Q: What chemical problem does this site pose for a binder?

A: The target is a PilZ domain-containing protein from unclassified Betaproteobacteria. The site is largely helical and mixes hydrophobic side chains with acids and amides, so a binder has to cover the greasy patches without stranding the polar groups beside them. All structures and effects described here are computed by predicting the complex and scoring its interface, and none is measured.

Q: The target sequence is: MRNRELRGEARISVRQRGTLKAEIDWFPCLIQDMSGSGFLVLCSREVVVGQVLDFRCELFPGKRLECKIEVRHVSDAGVGTRIVEIDQRGADLCQLYLQEQYSERLNRSG

The starting binder, a nanobody numbered sequentially along its chain, is: DVQLQASGGGSVQAGGSLRLSCVASQNLSSFPSMGWYRQVPGSQRERVALISKDLTVYAGSVEGRFTISRDNAKNSIYLQMNNLKPEDSAVYYCRALKSRVYWGQGTQVTVSS

Folding the sequences together gives this model.
């Protein structure tokens, strides 16, 4: 079995608020961690594996990430998701945020 | 081996303007992001502005007053600082991110009321 974790994708623990949309209603979520391909989120609304949700999160002041995510697993640790639709601006914003979060951790250790 | 040379600091009265410049020793395309940070004595450096491709990000306290830009032909980024306030007084550092974080020498900005 190939280990997909060895593809160099880093996950960064965060505590960011976001919102999810199923059908017509937006509801809040807490982002536990994130990577370039997905998010681990907590939310009170029931979701199911395979469900596609709209997702929003303000990553920098005035800069909102908007994308679609698919529920990949549901557990006591939260809802694991994969980004399934994102435009180039959203992808660039996400990548910048991850790079800056990583660099901040390096600055604290040194 | 990355070298960053920052310049353009100085003293101005409140309401004035300054333009900081930072020249990199490599093509700017080699840096996923570059930016400006500032530090007052006794505090940690704080992020002022970032630029990555066409994406720019600003601290809330400088939004609308400061503009980061770049000139790839000159391997330079700039920070245009307008409507300066005494609270903007600090040592300003150019920063580039690659495999690690690189810092330029600081340039002092002093805004008197």
């Amino acid at each position: 079995m190939r280990n997909r974790e060895l593809r160099g994708e880093a996950r960064i623990s965060v505590r960011q608020r976001g919102t999810l949309k199923a059908e017509i209603d937006w509801f809040p979520c807490l982002i536990q961690d994130m990577s370039g391909s997905g998010f681990l989120v907590l939310c009170s609304r029931e979701v199911v594996v395979g469900q596609v949700l709209d997702f929003r999160c303000e990553l920098f002041p005035g800069k909102r990430l908007e994308c679609k995510i698919e529920v990949r697993h549901v557990s006591d640790a939260g809802v694991g998701t994969r980004i399934v639709e994102i435009d180039q601006r959203g992808a660039d914003l996400c990548q910048l945020y991850l790079q800056e979060q990583y660099s901040e951790r390096l600055n604290r250790s040194g | 081996d990355v070298q960053l040379q920052a310049s353009g600091g100085g003293s101005v009265q409140a309401g004035g303007s300054l333009r900081l410049s930072c020249v990199a020793s490599q093509n700017l395309s080699s840096f996923p992001s570059m930016g400006w940070y500032r530090q007052v004595p006794g505090s940690q450096r704080e992020r002022v502005a970032l630029i990555s491709k066409d994406l720019t990000v600003y601290a809330g306290s400088v939004e609308g007053r400061f503009t980061i830009s770049r000139d790839n032909a000159k391997n330079s980024i700039y920070l245009q600082m307008n409507n300066l306030k005494p609270e903007d007084s600090a040592v300003y550092y150019c920063r580039a991110l690659k495999s690690r974080v690189y810092w330029g020498q600081g340039t002092q900005v002093t805004v008197s009321s």

The first variant changes binder S to F at position 33, L to I at 50, D to Q at 54 and T to Y at 56. S33 hydrogen-bonds to target E100, L50 rests against E100, D54 has no steady partner, and T56 makes a backbone hydrogen bond to target K63. Keep or toss?

A: Toss; predicted binding is far worse, and the starting sequence remains the working design. No reliable pose emerges. Large rings at 33 and 56 may crowd the interface, but no single change can be blamed.

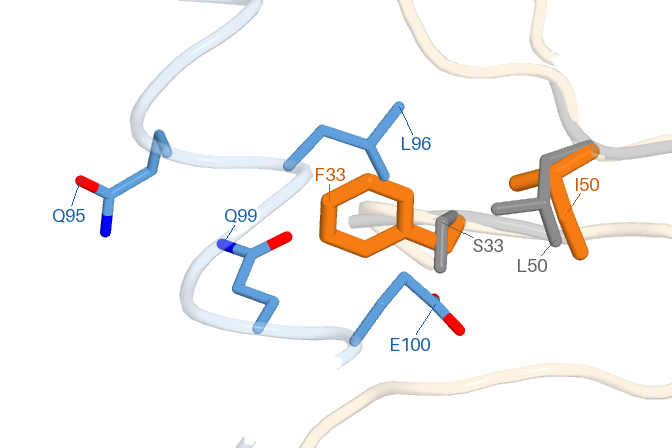
S to F at 33 and L to I at 50 near target Q95, L96, Q99 and E100, overlaid on the earlier pose, with old side chains gray, new ones orange and target residues blue. Here and below, any dashes link polar atoms that lie close in one sampled model; a bond that most other predictions lack is treated as absent in the text.

Q: Predict the outcome of P to F at position 32 in CDR1, where the proline only grazes target Q99.

A: Complex formation is predicted to be strongly favoured, and this becomes the working design. F32 lies against target Q95, L96 and Q99, while binder S99 gains a backbone-to-backbone hydrogen bond with target M1. The ring probably covers helix surface that proline cannot reach.

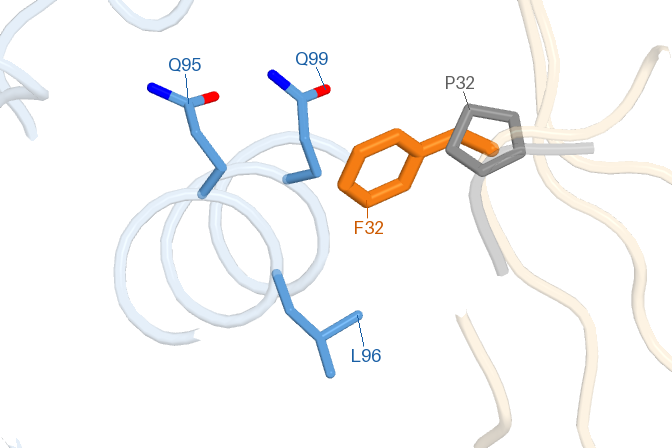
P to F at 32, with target Q95, L96 and Q99.

Q: Take K to R at position 53 and L to N at 55 in CDR2, plus V to R at 101 in CDR3. K53 forms a salt bridge with target D92, L55 sits against D92, L93 and L96, and V101 brushes S103 and N107. Does that help or harm?

A: It helps predicted binding, and all three changes carry forward. R53 hardly reaches D92, but N55 hydrogen-bonds to D92 and the backbone of target R89 while still touching L93. Binder S52 and D54 also bond to D92, D54 to Q88, and R101 to N107. This polar network plausibly outweighs the losses, which include F32's contact with L96, though the credit is shared.

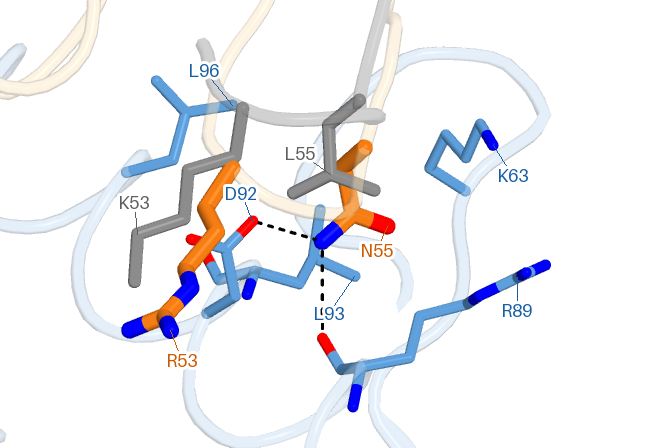
L to N at 55 and K to R at 53, with target K63, R89, D92, L93 and L96.

Q: Binder S33 now only skims target L96 and E100. Is S to N at position 33 one to keep?

A: Toss it; binding is predicted to worsen sharply. N33 settles against L96 and hydrogen-bonds to target Q99, which looks like a gain, so the contacts do not explain the result.

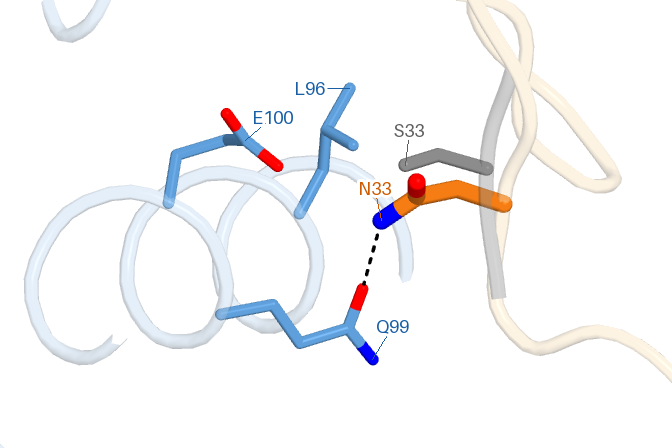
S to N at 33, with target L96, Q99 and E100.

Q: What is predicted for R to N at position 53, given that the arginine scarcely touches target D92?

A: Complex formation is predicted to be strongly disfavoured. N53 does contact D92, but binder S52 and D54 lose their hydrogen bonds to it, and D54 loses its bond to Q88. A positive charge here may help the loop sit beside the target's acid, even without a close contact.

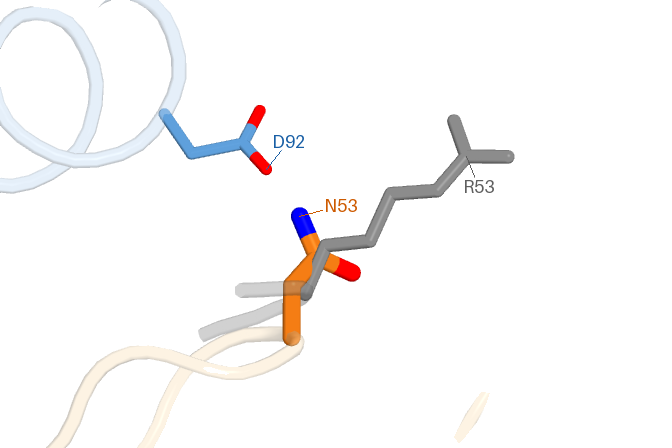
R to N at 53, with target D92.

Q: Tell me plainly whether S to G at position 33 helps or harms, with the serine lightly touching target L96 and E100.

A: It harms predicted binding. G33 just brushes L96, and the pose shifts. Binder R95 trades its salt bridge with E100 for one with E104, L50 leaves E100, and S99 loses its bond to M1. Glycine may loosen a backbone that helps set the binder's position.

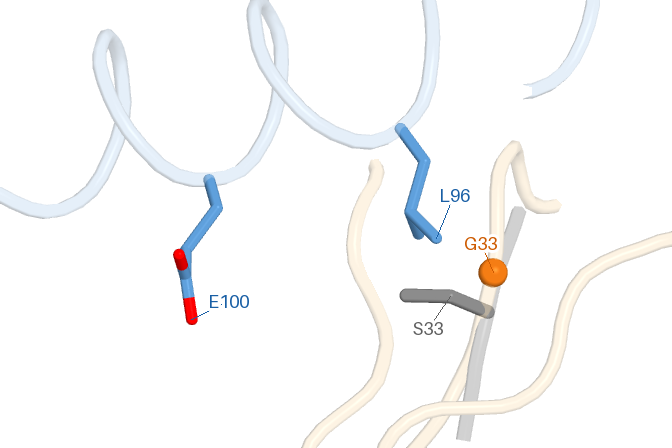
S to G at 33, with target L96 and E100.

Q: Consider F to K at position 32, L to Y at 97, S to R at 99 and R to A at 101. F32 lies on target Q99, L97 on M1, Q99 and S103, S99 bonds to M1's backbone, and R101 contacts S103 and bonds to N107. Keep or toss?

A: Toss; modelled binding is much worse. K32 and Y97 still touch Q99, and binder S33 gains a bond to it. However, Y97 lacks the M1 and S103 contacts, R99 has no steady partner, and A101 barely reaches S103. The weakened CDR3 grip is a likely contributor.

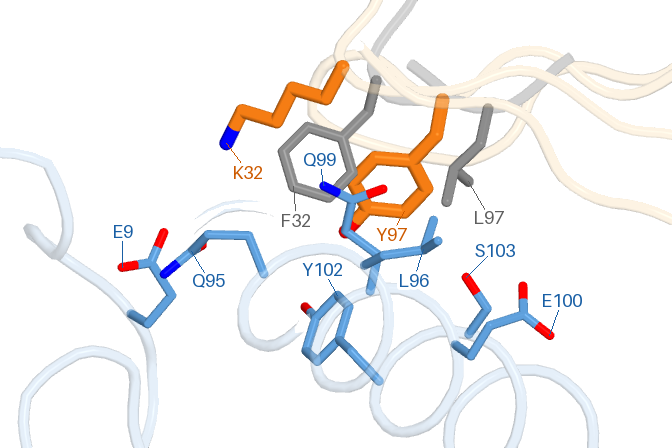
L to Y at 97 and F to K at 32, with target E9, Q95, L96, Q99, E100, Y102 and S103.

Q: Predict the effect of F to L at position 32, D to N at 54 and R to V at 101. F32 touches target Q99, and R101 holds S103 and N107. D54 bonds to Q88 and, through its backbone, to D92, whose like charge is close by.

A: The complex is predicted to be strongly disfavoured. L32 keeps Q99, and N54 keeps the backbone bond to D92 but loses Q88. V101 only grazes S103. Any relief from removing the charge repulsion seems too small to cover the combined losses.

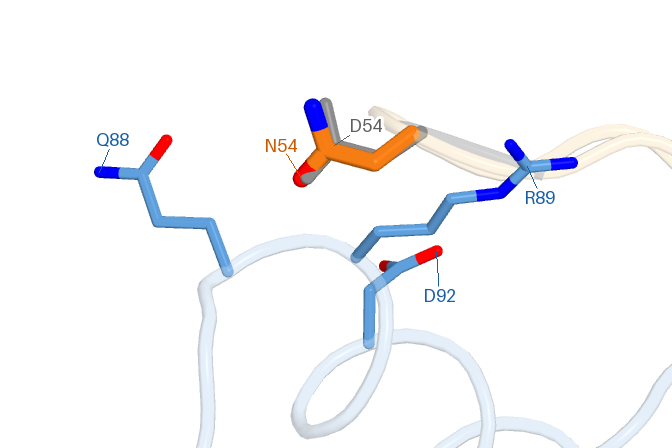
D to N at 54, with target Q88, R89 and D92.

Q: Does D to H at position 54 help or harm by itself, replacing the acid that bonds to target Q88 and D92?

A: It harms, according to the prediction. H54 lies against Q88, R89 and D92 and keeps the backbone bond, but not the bond to Q88. Farther off, binder S99 loses its bond to M1 and R101 its packing on N107. The ring may slightly reseat the binder at CDR3's expense.

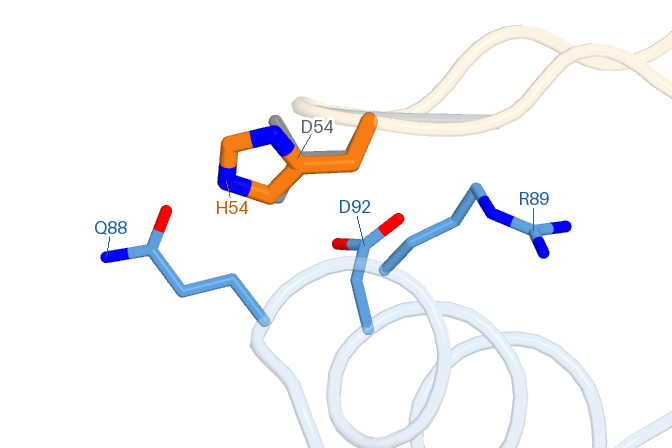
D to H at 54, with target Q88, R89 and D92.

Q: Keep or toss F to N at position 32, S to R at 52 and N to D at 55? F32 touches target Q99, S52 bonds to D92 and touches L96, and N55 bonds to R89 and D92 and touches L93.

A: Toss; predicted binding falls steeply, with no trustworthy pose. Arginine may be too large for position 52, and aspartate at 55 would face D92 without a side-chain hydrogen-bond donor. Neither explanation is isolated here.

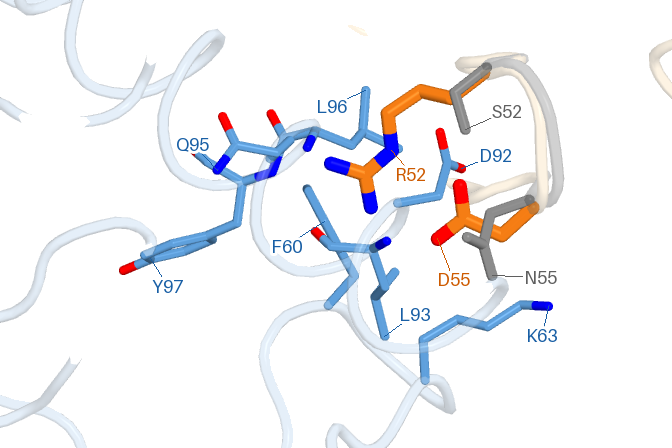
N to D at 55 and S to R at 52, overlaid on the earlier pose, with target F60, K63, D92, L93, Q95, L96 and Y97.

Q: What outcome is expected from N to K at position 55 alone, where the asparagine links target R89, D92 and L93?

A: Complex formation is predicted to be heavily disfavoured, and the binder finds no dependable placement. Lysine might seem a good partner for D92, but it is probably too long and too charged for a spot against L93 that accepts asparagine or leucine.

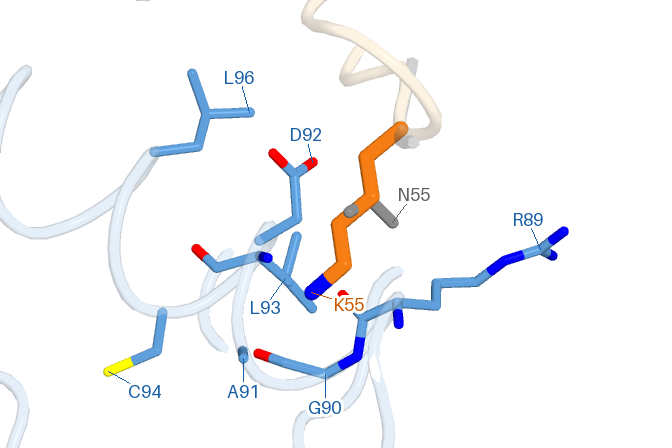
N to K at 55, overlaid on the earlier pose, with target R89, G90, A91, D92, L93, C94 and L96.

Q: Take N to S at position 55, T to D at 56, V to M at 57 and R to K at 95. N55 bonds to target R89 and D92, T56 bonds to K63, V57 nestles against F60, K63 and L96, and R95 pairs with E100. Help or harm?

A: Severe predicted harm, with no credible pose. Serine may be too short to replace the amide, methionine may fit less snugly than valine, and lysine offers E100 fewer donors than arginine. Their separate effects are unknown.

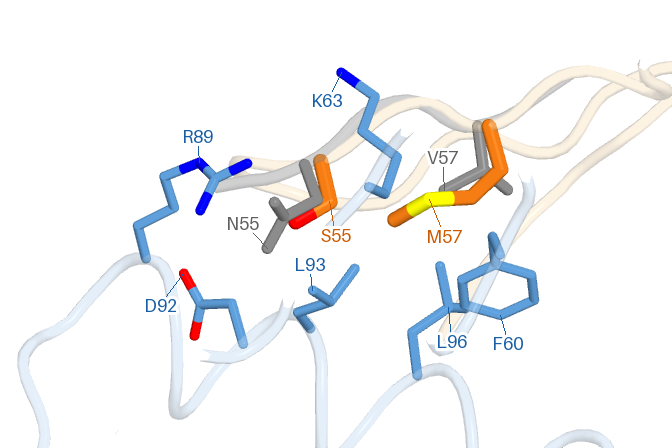
N to S at 55 and V to M at 57, with target F60, K63, R89, D92, L93 and L96.

Q: Keep or toss F to L at position 32, S to N at 33, N to L at 55 and R to V at 101? F32 touches target Q99, S33 skims L96 and E100, N55 bonds to R89 and D92, and R101 bonds to N107.

A: Toss; computed binding worsens. L32 touches target L6 and Q99, N33 bonds to Q99, and L55 covers D92, L93 and L96. But V101 only brushes S103 and N107, and binder S52 and D54 lose their bonds to D92 and Q88, respectively. The added contacts apparently fail to replace the polar network.

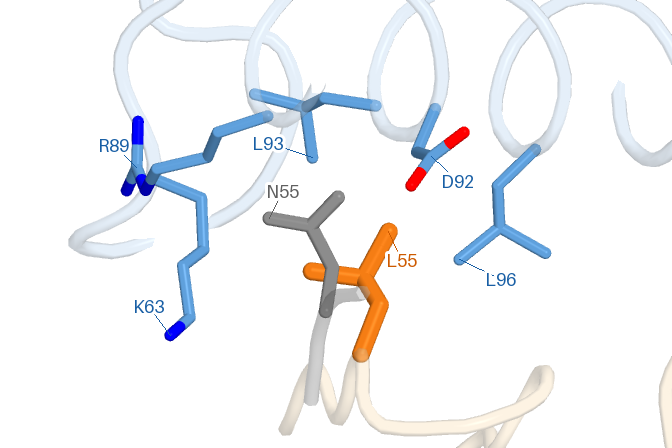
N to L at 55, with target K63, R89, D92, L93 and L96.

Q: Predict the result of R to K at position 53, D to R at 54, T to P at 56 and R to L at 101. R53 grazes target D92, D54 bonds to Q88 and D92, T56's backbone bonds to K63, and R101 holds S103 and N107.

A: The complex is predicted to be greatly disfavoured, and no pose is convincing. Proline lacks a backbone NH and could distort the loop beside K63, while leucine cannot hydrogen-bond to N107. Any of the changes could contribute.

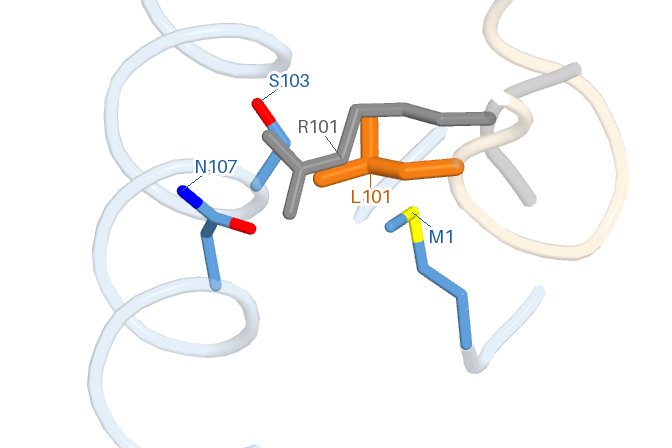
R to L at 101, with target M1, S103 and N107.

Q: Does it help or harm to combine F to I at position 31, S to N at 33, D to L at 54 and S to D at 99? F31 has no steady partner, S33 skims target L96 and E100, D54 bonds to Q88 and D92, and S99 bonds to M1's backbone.

A: It helps predicted binding, and this variant becomes the working design. I31 still has no steady partner, and D99 keeps the M1 bond. N33 touches L96 and now bonds to both Q99 and E100. L54 lies along Q88, R89 and D92, retaining the backbone bond without the like charge. Binder F32 gains D92 and L96, and R53 takes up a backbone bond to D92 as N55 loses one. Since N33 alone and H54 alone both fare worse, the gain probably depends on the combination.

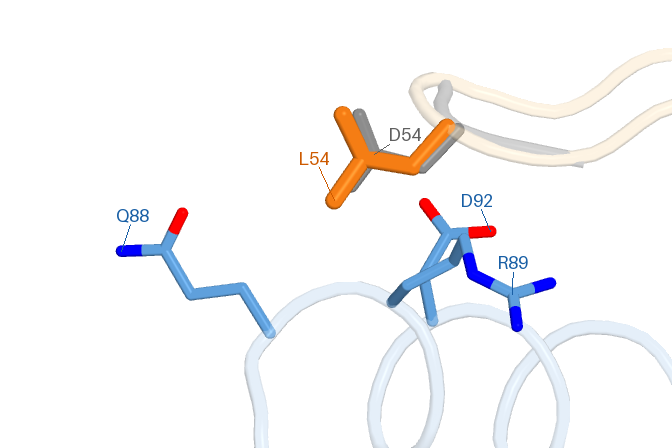
D to L at 54, with target Q88, R89 and D92.

Q: Is S to D at position 52 a keeper, where the serine bonds to target D92 and touches L96?

A: Toss it; predicted binding is far worse, and no reliable pose remains. The change likely replaces a hydrogen-bond donor with a charge that repels D92 and sits poorly against L96.

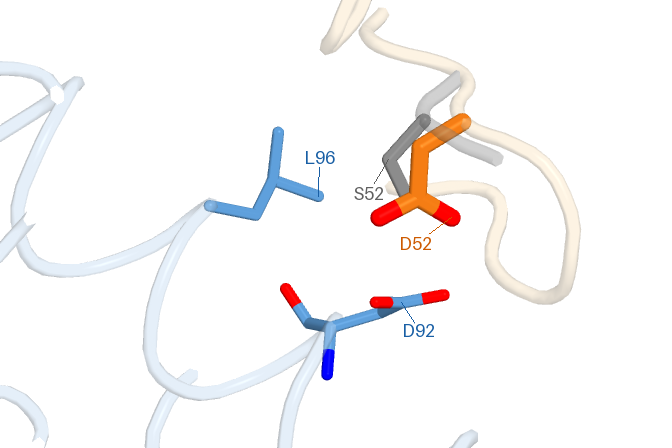
S to D at 52, with target D92 and L96.

Q: Which design is best overall?

A: The variant that introduces I31, N33, L54 and D99, and also carries F32, R53, N55 and R101. Its modelled interface is confident, and it is predicted to bind far better than the start.

Its sequence is: DVQLQASGGGSVQAGGSLRLSCVASQNLSSIFNMGWYRQVPGSQRERVALISRLNTVYAGSVEGRFTISRDNAKNSIYLQMNNLKPEDSAVYYCRALKDRRYWGQGTQVTVSS

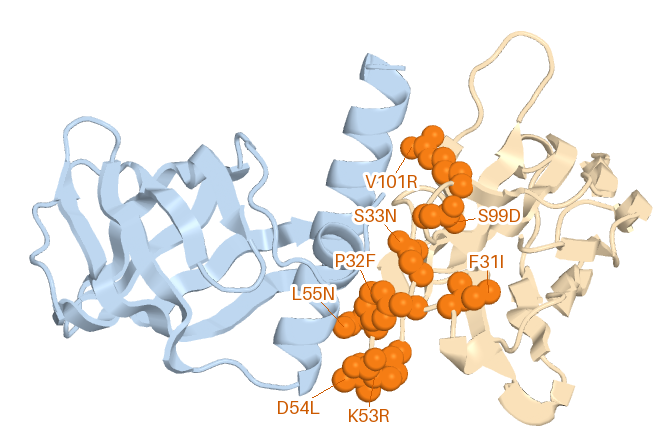
The whole final complex, with the target pale blue, the binder pale orange and side chains that differ from the start as orange spheres.

Q: What does this target want from a binder?

A: The predictions favour an aromatic ring at binder position 32, over target Q95, L96 and Q99. Around target D92, they favour compact, neutral hydrogen-bond donors at 52 and 55, with a positive residue at 53. The best design meets target E100 with R95 and framework Y37 and R47, covers F60 with L50 and V57, and reaches K63 through T56's backbone. Its L97, D99 and R101 span target M1, S103 and N107. Asparagine at 33 and leucine at 54 are supported only as part of a combination.

The predictions argue against an acid at 52, lysine at 55, asparagine at 53, histidine at 54 and glycine at 33. They also warn against judging a change by its own new contacts, since it can cost others elsewhere on the interface.